A histidine on a loop of the target sits among two threonines, close to a pair of arginines on a helix. The site also takes in an aspartate, a lysine and a second helical stretch bearing a glutamate. The target is a DUF2993 domain-containing protein from Mycobacterium, possibly just one domain of it, and the binder is a nanobody. All structures and binding changes here come from computation, not measurement.

Target sequence: MSVVLALSVAFCAAEVFARDKVRAMIMDSARRTLHTTALTVDIGPSPMVFNLVTDRISAVSIAAKDASLCQFGSVDISAVLHDVSVFGGPTASHTDATVTMNLNAIRQALSEANGMDAAMLSVTTHDGLIRLNAGPTRKLTVELVPALDGSDLVFTIRAMAIAGHPVDARQVSAFSRGGSIQRRRSLVGLPLGLTAKSIKVTDSALMLYLTGRRAQLAVAPSQQCRDH

Starting nanobody: QVQLVESGGGLAQAGGSLRLSCAASGRTFSIRAMAWFRQPPGKEREFVAAGRWSTGRTYYADSVKGRFTISRDNAKNTVYLQMNSLKPEDTAVYYCAANRKGLLPDEEYYDYWGQGTQVTVSS

Computed backbone of the complex, before any changes:
């Protein structure tokens, strides 16, 4: 009786300690990579003592709010890392991720890209499109179509209006800075070898769905993306 | 490119209050977070509080949570630290800092720093 009780207490203590240490390791790595403290990490219900013996955690879920990812200054991230190995350089065999840019994040990104005050932009979505209203009186209206082109996120101007009066496509090109109706953002160098697979505009956000193959869970962000 | 200037430091009694200000100038559109750090006498600089402009999120060190409040005046590019229920251990040089990354407590992520302002809390 007392030997069984003592062994049970020791096992529970080891389990609590192991779970705390593994969660803290993943939390620290995620914080350094995503530049946010608004993180949650779920390592699943399996006993961590056993996971460490096999050096395999079947799934690790990470949710981050207000994360910074390369040029994108405020995104929400939901990721699941599969078959995570902890020893000998932590790795994941496969990652599924969703990056969400809410309307405010889109507004901030566009204001930074154009060197303008974010207060002079408003952003809405409808029918899979992003609609901007720009200027001190919000008379300039622009409809953008987001798409993926290889490793690039591309925003194309589909329609433009000034004070409710449509401007045709030739006038858009003539008045565009540099003559371009597209804006591109490279998605190369994302952490965990993530590549974008699809993009969707909801009624409140732009969402990217990404997958990654086998990758190390490194904490060397200066080699992956360049901050500005 | 970004310059930060602190003000509002001084002498306070234990239990009292002070409000620090940090005015940002220059290329402030690139700033993602601003923070307060402090260096107590004879100790290393430590994190106090941070705020992110675009989201309104804040983060506090455990030692000041509930007593200090960080806030911002968007029109003036100024961040404030309201320090209530001051203790003698709050005595330190307080530094304003800014980064281009996000809401983080680690000083290694902060690129721009102010000159510091002395806060002294007597018992």

Numbering runs sequentially along each chain. Every change is made in the nanobody and judged against the working design, the best so far.

Q: Arg32 in CDR1 touches the target's Gln71, Gly73 and Glu112. In CDR3, Leu103 grazes target residues 35 to 37 and Asp106 pairs with target Arg31. What do Arg32Trp, Leu103Ile and Asp106Glu do?

A: Predicted binding is improved, and all three are carried forward. Trp32 hydrogen-bonds to target Glu112, Ile103 makes only light contact, and Glu106 keeps the salt bridge. The nanobody loses two hydrogen bonds from Arg52, but its Ile31 and Arg100 now engage target Glu112, and its Ser30 reaches target Gln108. A better fit along that helix may explain the gain, though no single change can be credited.

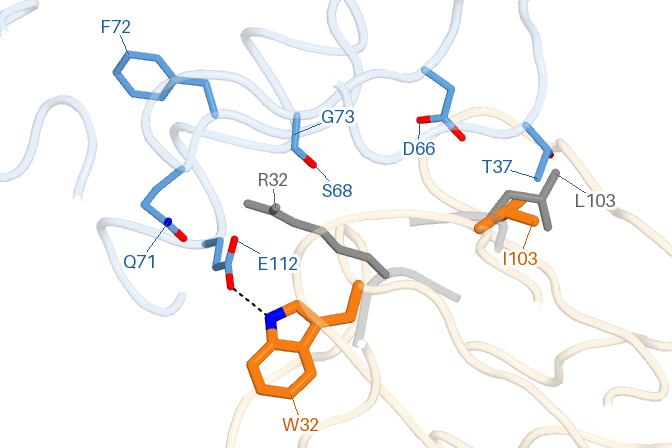
Arg32Trp and Leu103Ile near target Thr37, Gln71 and Glu112, with old side chains gray, new ones orange and target residues blue. Only one of the repeated predictions is pictured each time, with dashes for its possible hydrogen bonds; only those that persist from model to model count as bonds in the text.

Q: In CDR3, Arg100 forms a salt bridge with target Glu112, and Leu104 rests on target His35 and Thr36. What about Arg100Glu with Leu104Phe?

A: Predicted binding is sharply reduced, and no reliable complex emerges. Glu100 would face another negative charge, and phenylalanine may crowd the histidine loop. Either could be responsible.

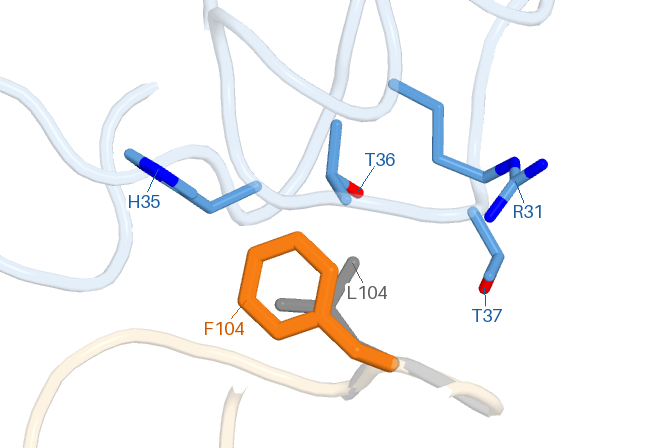
Leu104Phe overlaid on the earlier pose, with target His35 and Thr36.

Q: Lys101 and Leu104 both lean on target His35. Lys101 also bonds through its backbone to target Ser68, and Leu104 touches target Thr36. How do Lys101Arg and Leu104Val fare?

A: The pair is predicted to boost binding and joins the working design. Both new residues stay on His35, the Ser68 and Thr36 contacts lapse, and the nanobody's Tyr109 settles against target Arg32. The smaller valine may let CDR3 seat differently, but the two effects cannot be separated.

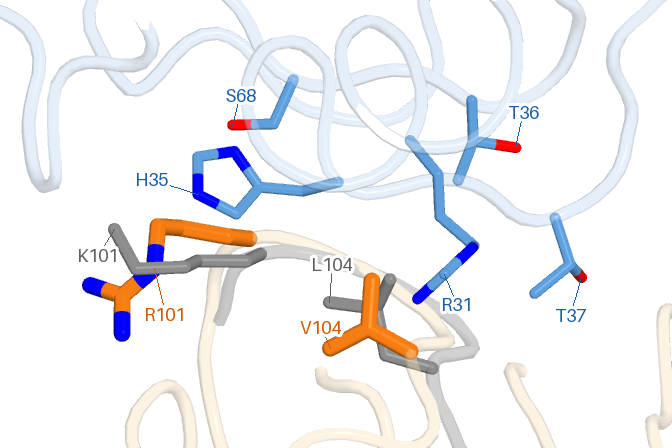
Leu104Val and Lys101Arg beside target His35, Thr36 and Ser68.

Q: Glu106 pairs with target Arg31, lies against target Arg32 and sits near the like charge of target Asp28. What happens with Glu106Gln?

A: Predicted binding is reduced. Gln106 only brushes Arg31. Glutamine keeps the shape but drops the charge, so attraction to the arginines probably outweighs any repulsion from Asp28.

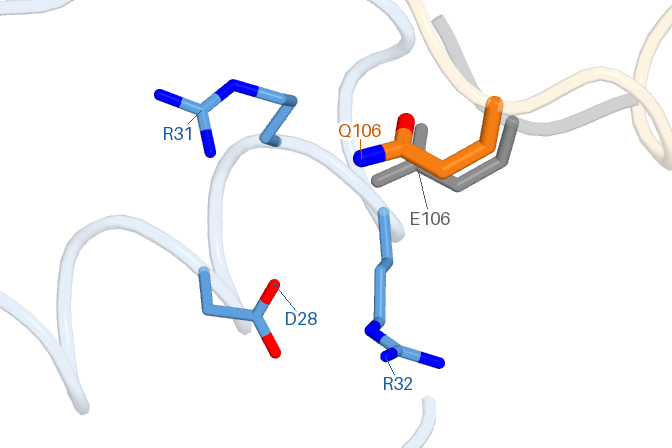
Glu106Gln among target Asp28, Arg31 and Arg32.

Q: Arg57 in CDR2 lies across target Lys65 and Asp66. Arg101 touches target His35, and Ile103 shares a backbone hydrogen bond with target Thr37. What follows from Arg57Val, Arg101Lys and Ile103Leu?

A: They are predicted to diminish binding greatly, leaving the nanobody without a settled position. Lys101 and Leu103 were both in the starting design, so suspicion falls on valine, which may be too short to cover Lys65 and Asp66.

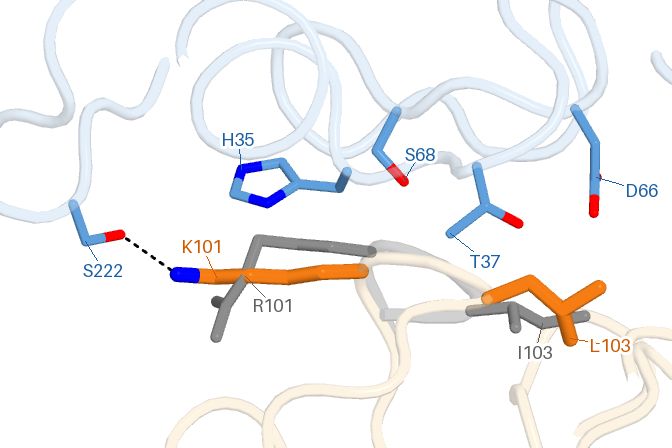
Arg101Lys and Ile103Leu near target His35, Thr37 and Ser68.

Q: Pro105, Glu106 and Tyr109 together cover the target's Arg31, Arg32 and His35. What is the effect of Pro105Gln, Glu106Gln and Tyr109Thr?

A: Predicted binding falls steeply, with no dependable model of the complex. Gln106 alone cost less, so losing proline's rigidity or shortening the side chain at 109 probably adds to the damage.

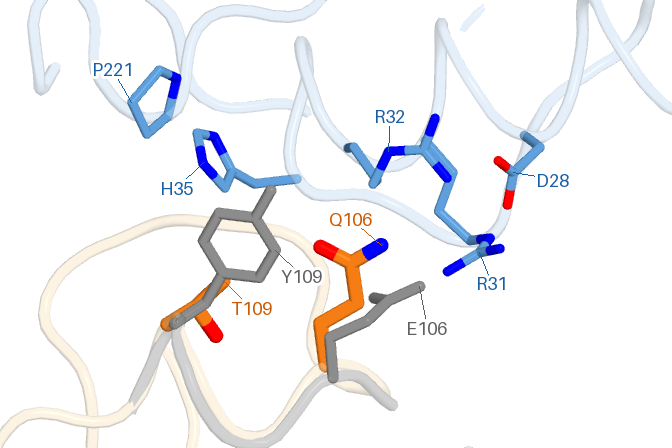
Glu106Gln and Tyr109Thr overlaid on the earlier pose, with target Arg31, Arg32 and His35.

Q: Arg101, Ile103 and Glu106 meet the target at His35, Thr37 and the arginine pair, respectively. What if Arg101Lys, Ile103Leu and Glu106Asp restore the starting residues?

A: This trial is predicted to diminish binding. Lys101 touches His35 and bonds to target Ser68, and Leu103 still bonds to Thr37. Asp106 keeps the bridge to target Arg31 but no longer lies against target Arg32, and the nanobody's Phe29 leaves target Glu112. Aspartate's shorter reach is one possible cause.

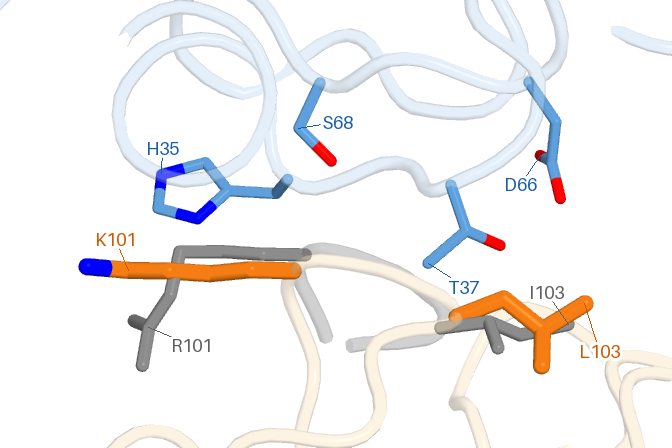
Ile103Leu and Arg101Lys with target His35, Thr37 and Ser68.

Q: Arg57 covers target Lys65 and Asp66, while Arg101 rests on target His35 and Gly102 skims it. How do Arg57Tyr, Arg101Lys and Gly102Tyr turn out?

A: Predicted binding is much reduced, and the docking becomes uncertain. Lys101 has been compatible with a bound model, which points toward the tyrosines. One removes a positive charge beside Asp66, and the other adds a ring where there was no side chain.

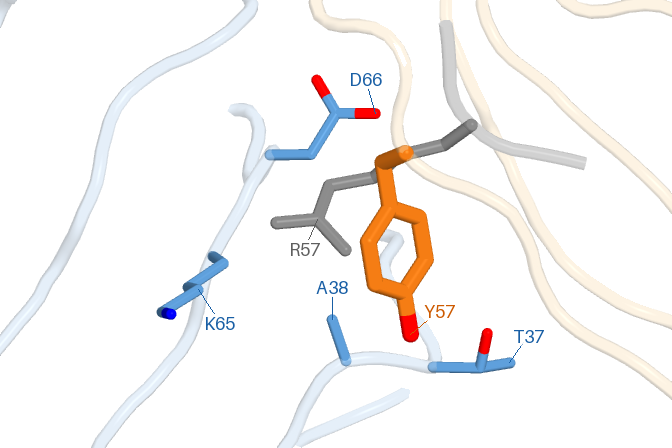
Arg57Tyr beside target Lys65 and Asp66.

Q: Tyr59 in CDR2 sits against target Thr37. What does Tyr59Met do?

A: This one change is predicted to diminish binding severely, and no convincing complex forms. A flat, rigid ring probably supports Thr37 in a way that flexible methionine cannot.

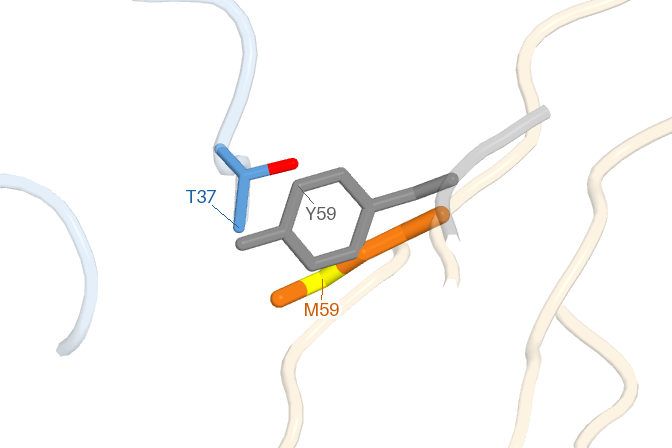
Tyr59Met next to target Thr37.

Q: Arg100 pairs with target Glu112, and the backbone of Ile103 bonds to target Thr37. What comes of Arg100Ser with Ile103Val?

A: Predicted binding drops a long way, and the nanobody cannot be placed with confidence. Valine can in principle make the same backbone bond, whereas serine cannot form a salt bridge, so position 100 is the likelier cause.

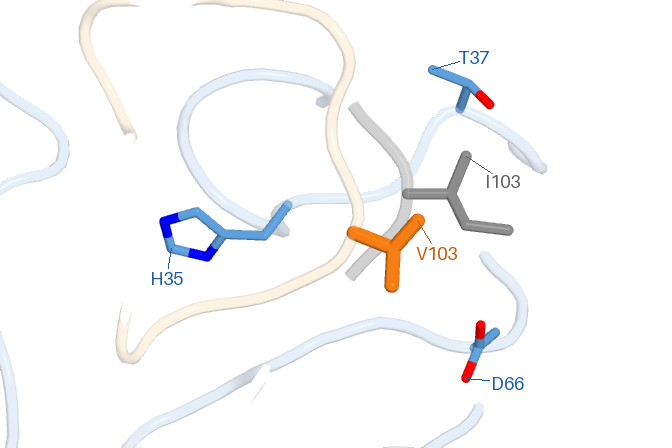
Ile103Val near target His35, Thr37 and Asp66.

Q: Gly102 makes only glancing contact with target His35. How does Gly102Val fare on its own?

A: Predicted binding is greatly reduced, with no trustworthy arrangement of the two proteins. So slight a contact does not explain this. The loop may need a backbone turn that only glycine adopts easily, or there may be no room for a side chain.

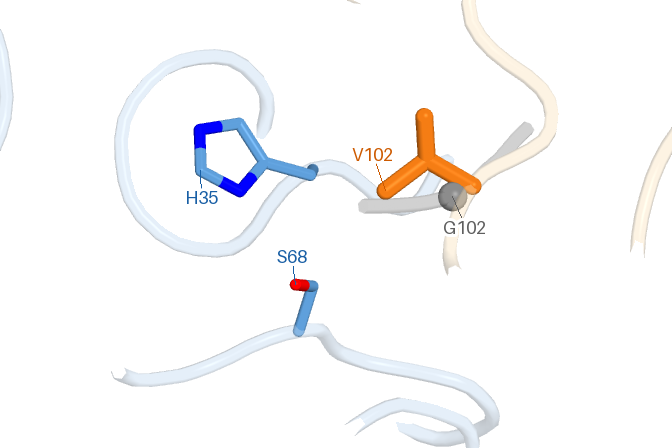
Gly102Val near target His35 and Ser68.

Q: With Gly102 beside target His35 and Pro105 against target Arg31, what do Gly102Pro and Pro105Leu bring?

A: A large loss of binding is predicted, and the bound position is unresolved. Stiffening one point of CDR3 while loosening another probably distorts the loop. Losing the glycine could be enough by itself.

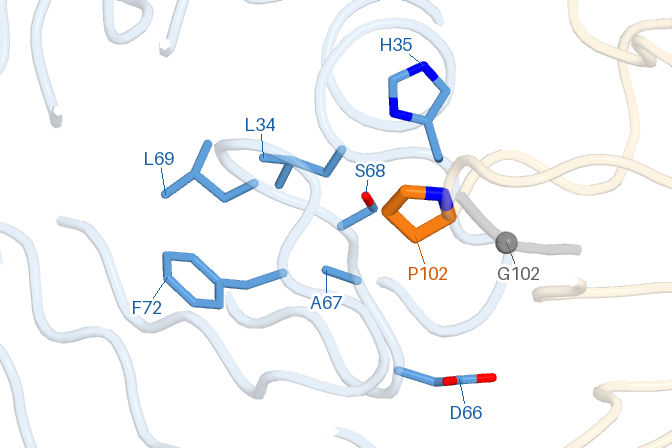
Gly102Pro overlaid on the earlier pose, with target His35, Asp66 and Ser68.

Q: Tyr109 in CDR3 lies against target Arg32 and His35. What happens with Tyr109Leu?

A: Predicted binding is greatly improved, and Leu109 enters the working design. It touches the same two residues, so the contacts alone do not explain the gain. A compact hydrophobic side chain may fit between the arginine's stem and the histidine ring better than tyrosine does.

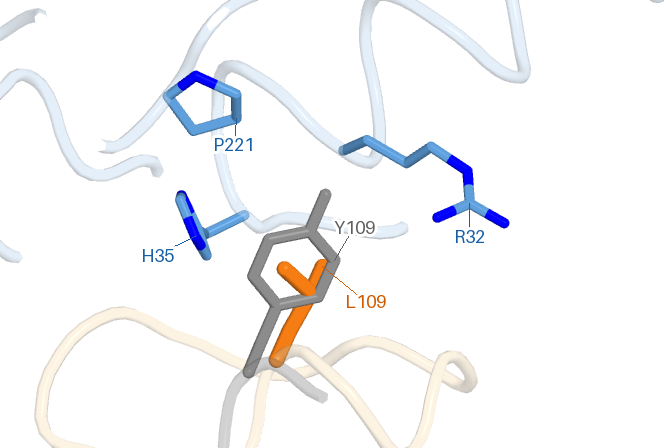
Tyr109Leu with target Arg32, His35 and Pro221.

Q: Arg27 in CDR1 grazes target Gly115, Arg57 covers target Lys65 and Asp66, and Ile103 bonds to target Thr37. What about Arg27Gly, Arg57Ile and Ile103Gln?

A: The set is predicted to diminish binding heavily and yields no firm docking. Replacing Arg57 has again accompanied a large loss, though a polar residue at 103 or a looser CDR1 could also contribute.

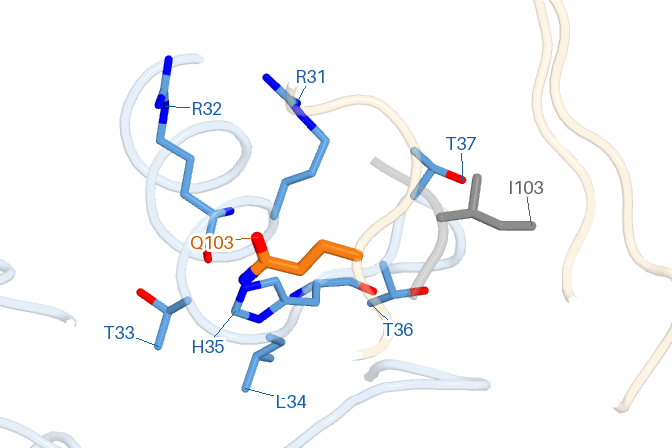
Ile103Gln overlaid on the earlier pose, with target His35, Thr36 and Thr37.

Q: Phe29 and Ile31 in CDR1 press on target Glu112, and Ile103 holds target Thr37 through its backbone. How do Phe29Leu, Ile31Val and Ile103Leu compare?

A: Predicted binding is reduced. Leu29 stays on Glu112 and Leu103 keeps the backbone bond, but Val31 shifts to target Gln108, which loses its hydrogen bond from the nanobody's Ser30. Smaller CDR1 side chains may fit this helix less well, although Leu103 could share the blame.

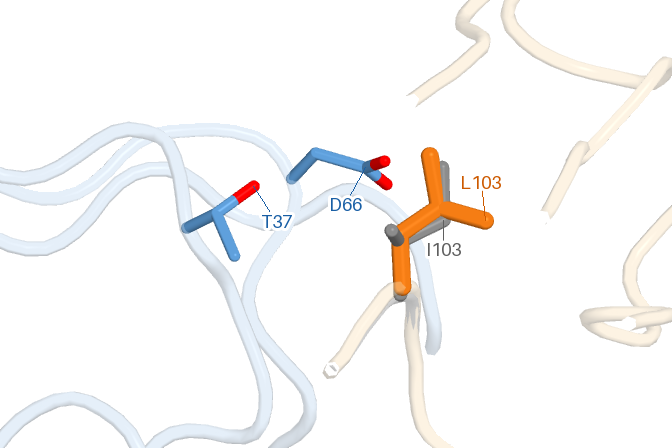
Ile103Leu beside target Thr37 and Asp66.

Q: Arg100 pairs with target Glu112, Arg101 now contacts target His35 and Ser68, and Ile103 bonds to target Thr37. What results from Arg100Asn, Arg101Thr and Ile103Thr?

A: Predicted binding is far weaker, and no credible complex is found. These short, neutral side chains probably give up both the salt bridge and the reach across His35.

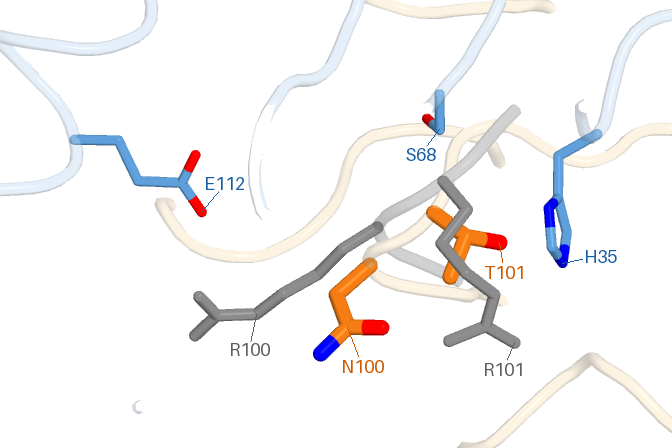
Arg101Thr and Arg100Asn overlaid on the earlier pose, with target His35, Ser68 and Glu112.

Q: The nanobody's Trp32 now only brushes target Glu112, while Leu109 rests on target Arg32 and His35. What do Trp32Gln and Leu109Phe do?

A: They are predicted to diminish binding substantially. Gln32 makes no lasting contact, and Phe109 keeps both partners and adds target Pro221. The nanobody's Arg57 gains a salt bridge to target Asp66, but hydrogen bonds to target Asn104 and Gln108 disappear. A ring at 109 may be too bulky, as tyrosine seemed to be, or the tryptophan may have supported the neighbouring loops.

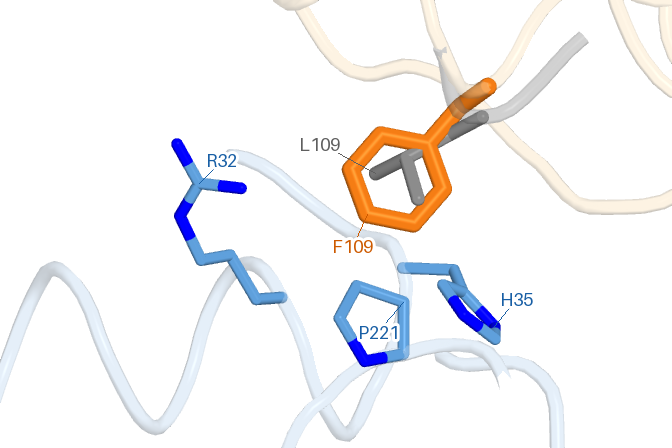
Leu109Phe with target Arg32, His35 and Pro221.

The best design overall carries Arg32Trp, Lys101Arg, Leu103Ile, Leu104Val, Asp106Glu and Tyr109Leu. Its predicted binding is far better than the starting design's, with moderate confidence in the modelled interface.

Final nanobody: QVQLVESGGGLAQAGGSLRLSCAASGRTFSIWAMAWFRQPPGKEREFVAAGRWSTGRTYYADSVKGRFTISRDNAKNTVYLQMNSLKPEDTAVYYCAANRRGIVPEEELYDYWGQGTQVTVSS

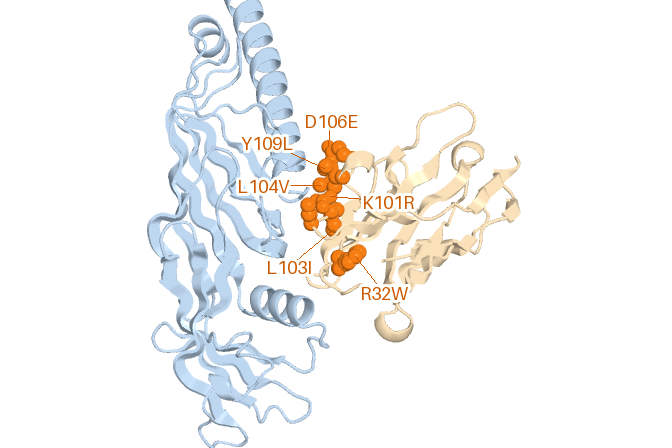
The final complex, with the target pale blue, the nanobody pale orange and side chains that differ from the start as orange spheres.

Around the target's His35, the predictions favor close packing from CDR3: a long side chain at 101, a small hydrophobic one at 104 and leucine rather than an aromatic ring at 109. The target's Arg31 and Arg32 suit negative charge, supplied by the nanobody's Glu106 and Glu108. Target Thr37 takes a backbone bond from the nanobody's Ile103 and the ring of its Tyr59.

The target's acidic residues appear to want arginine: Arg100 for Glu112, and Arg52 and Arg57 for Asp66. Along the target helix from Asn104 to Glu112, the models favor hydrophobic cover from the nanobody's Phe29 and Ile31 and hydrogen bonds from its Ser30 and Ser54.

The clearest things to avoid, each shown by a single change, are neutralizing Glu106, replacing the Tyr59 ring with methionine and crowding position 102 with valine. Every variant lacking Arg57, Arg100 or Pro105 also has much weaker predicted binding, though always alongside other changes.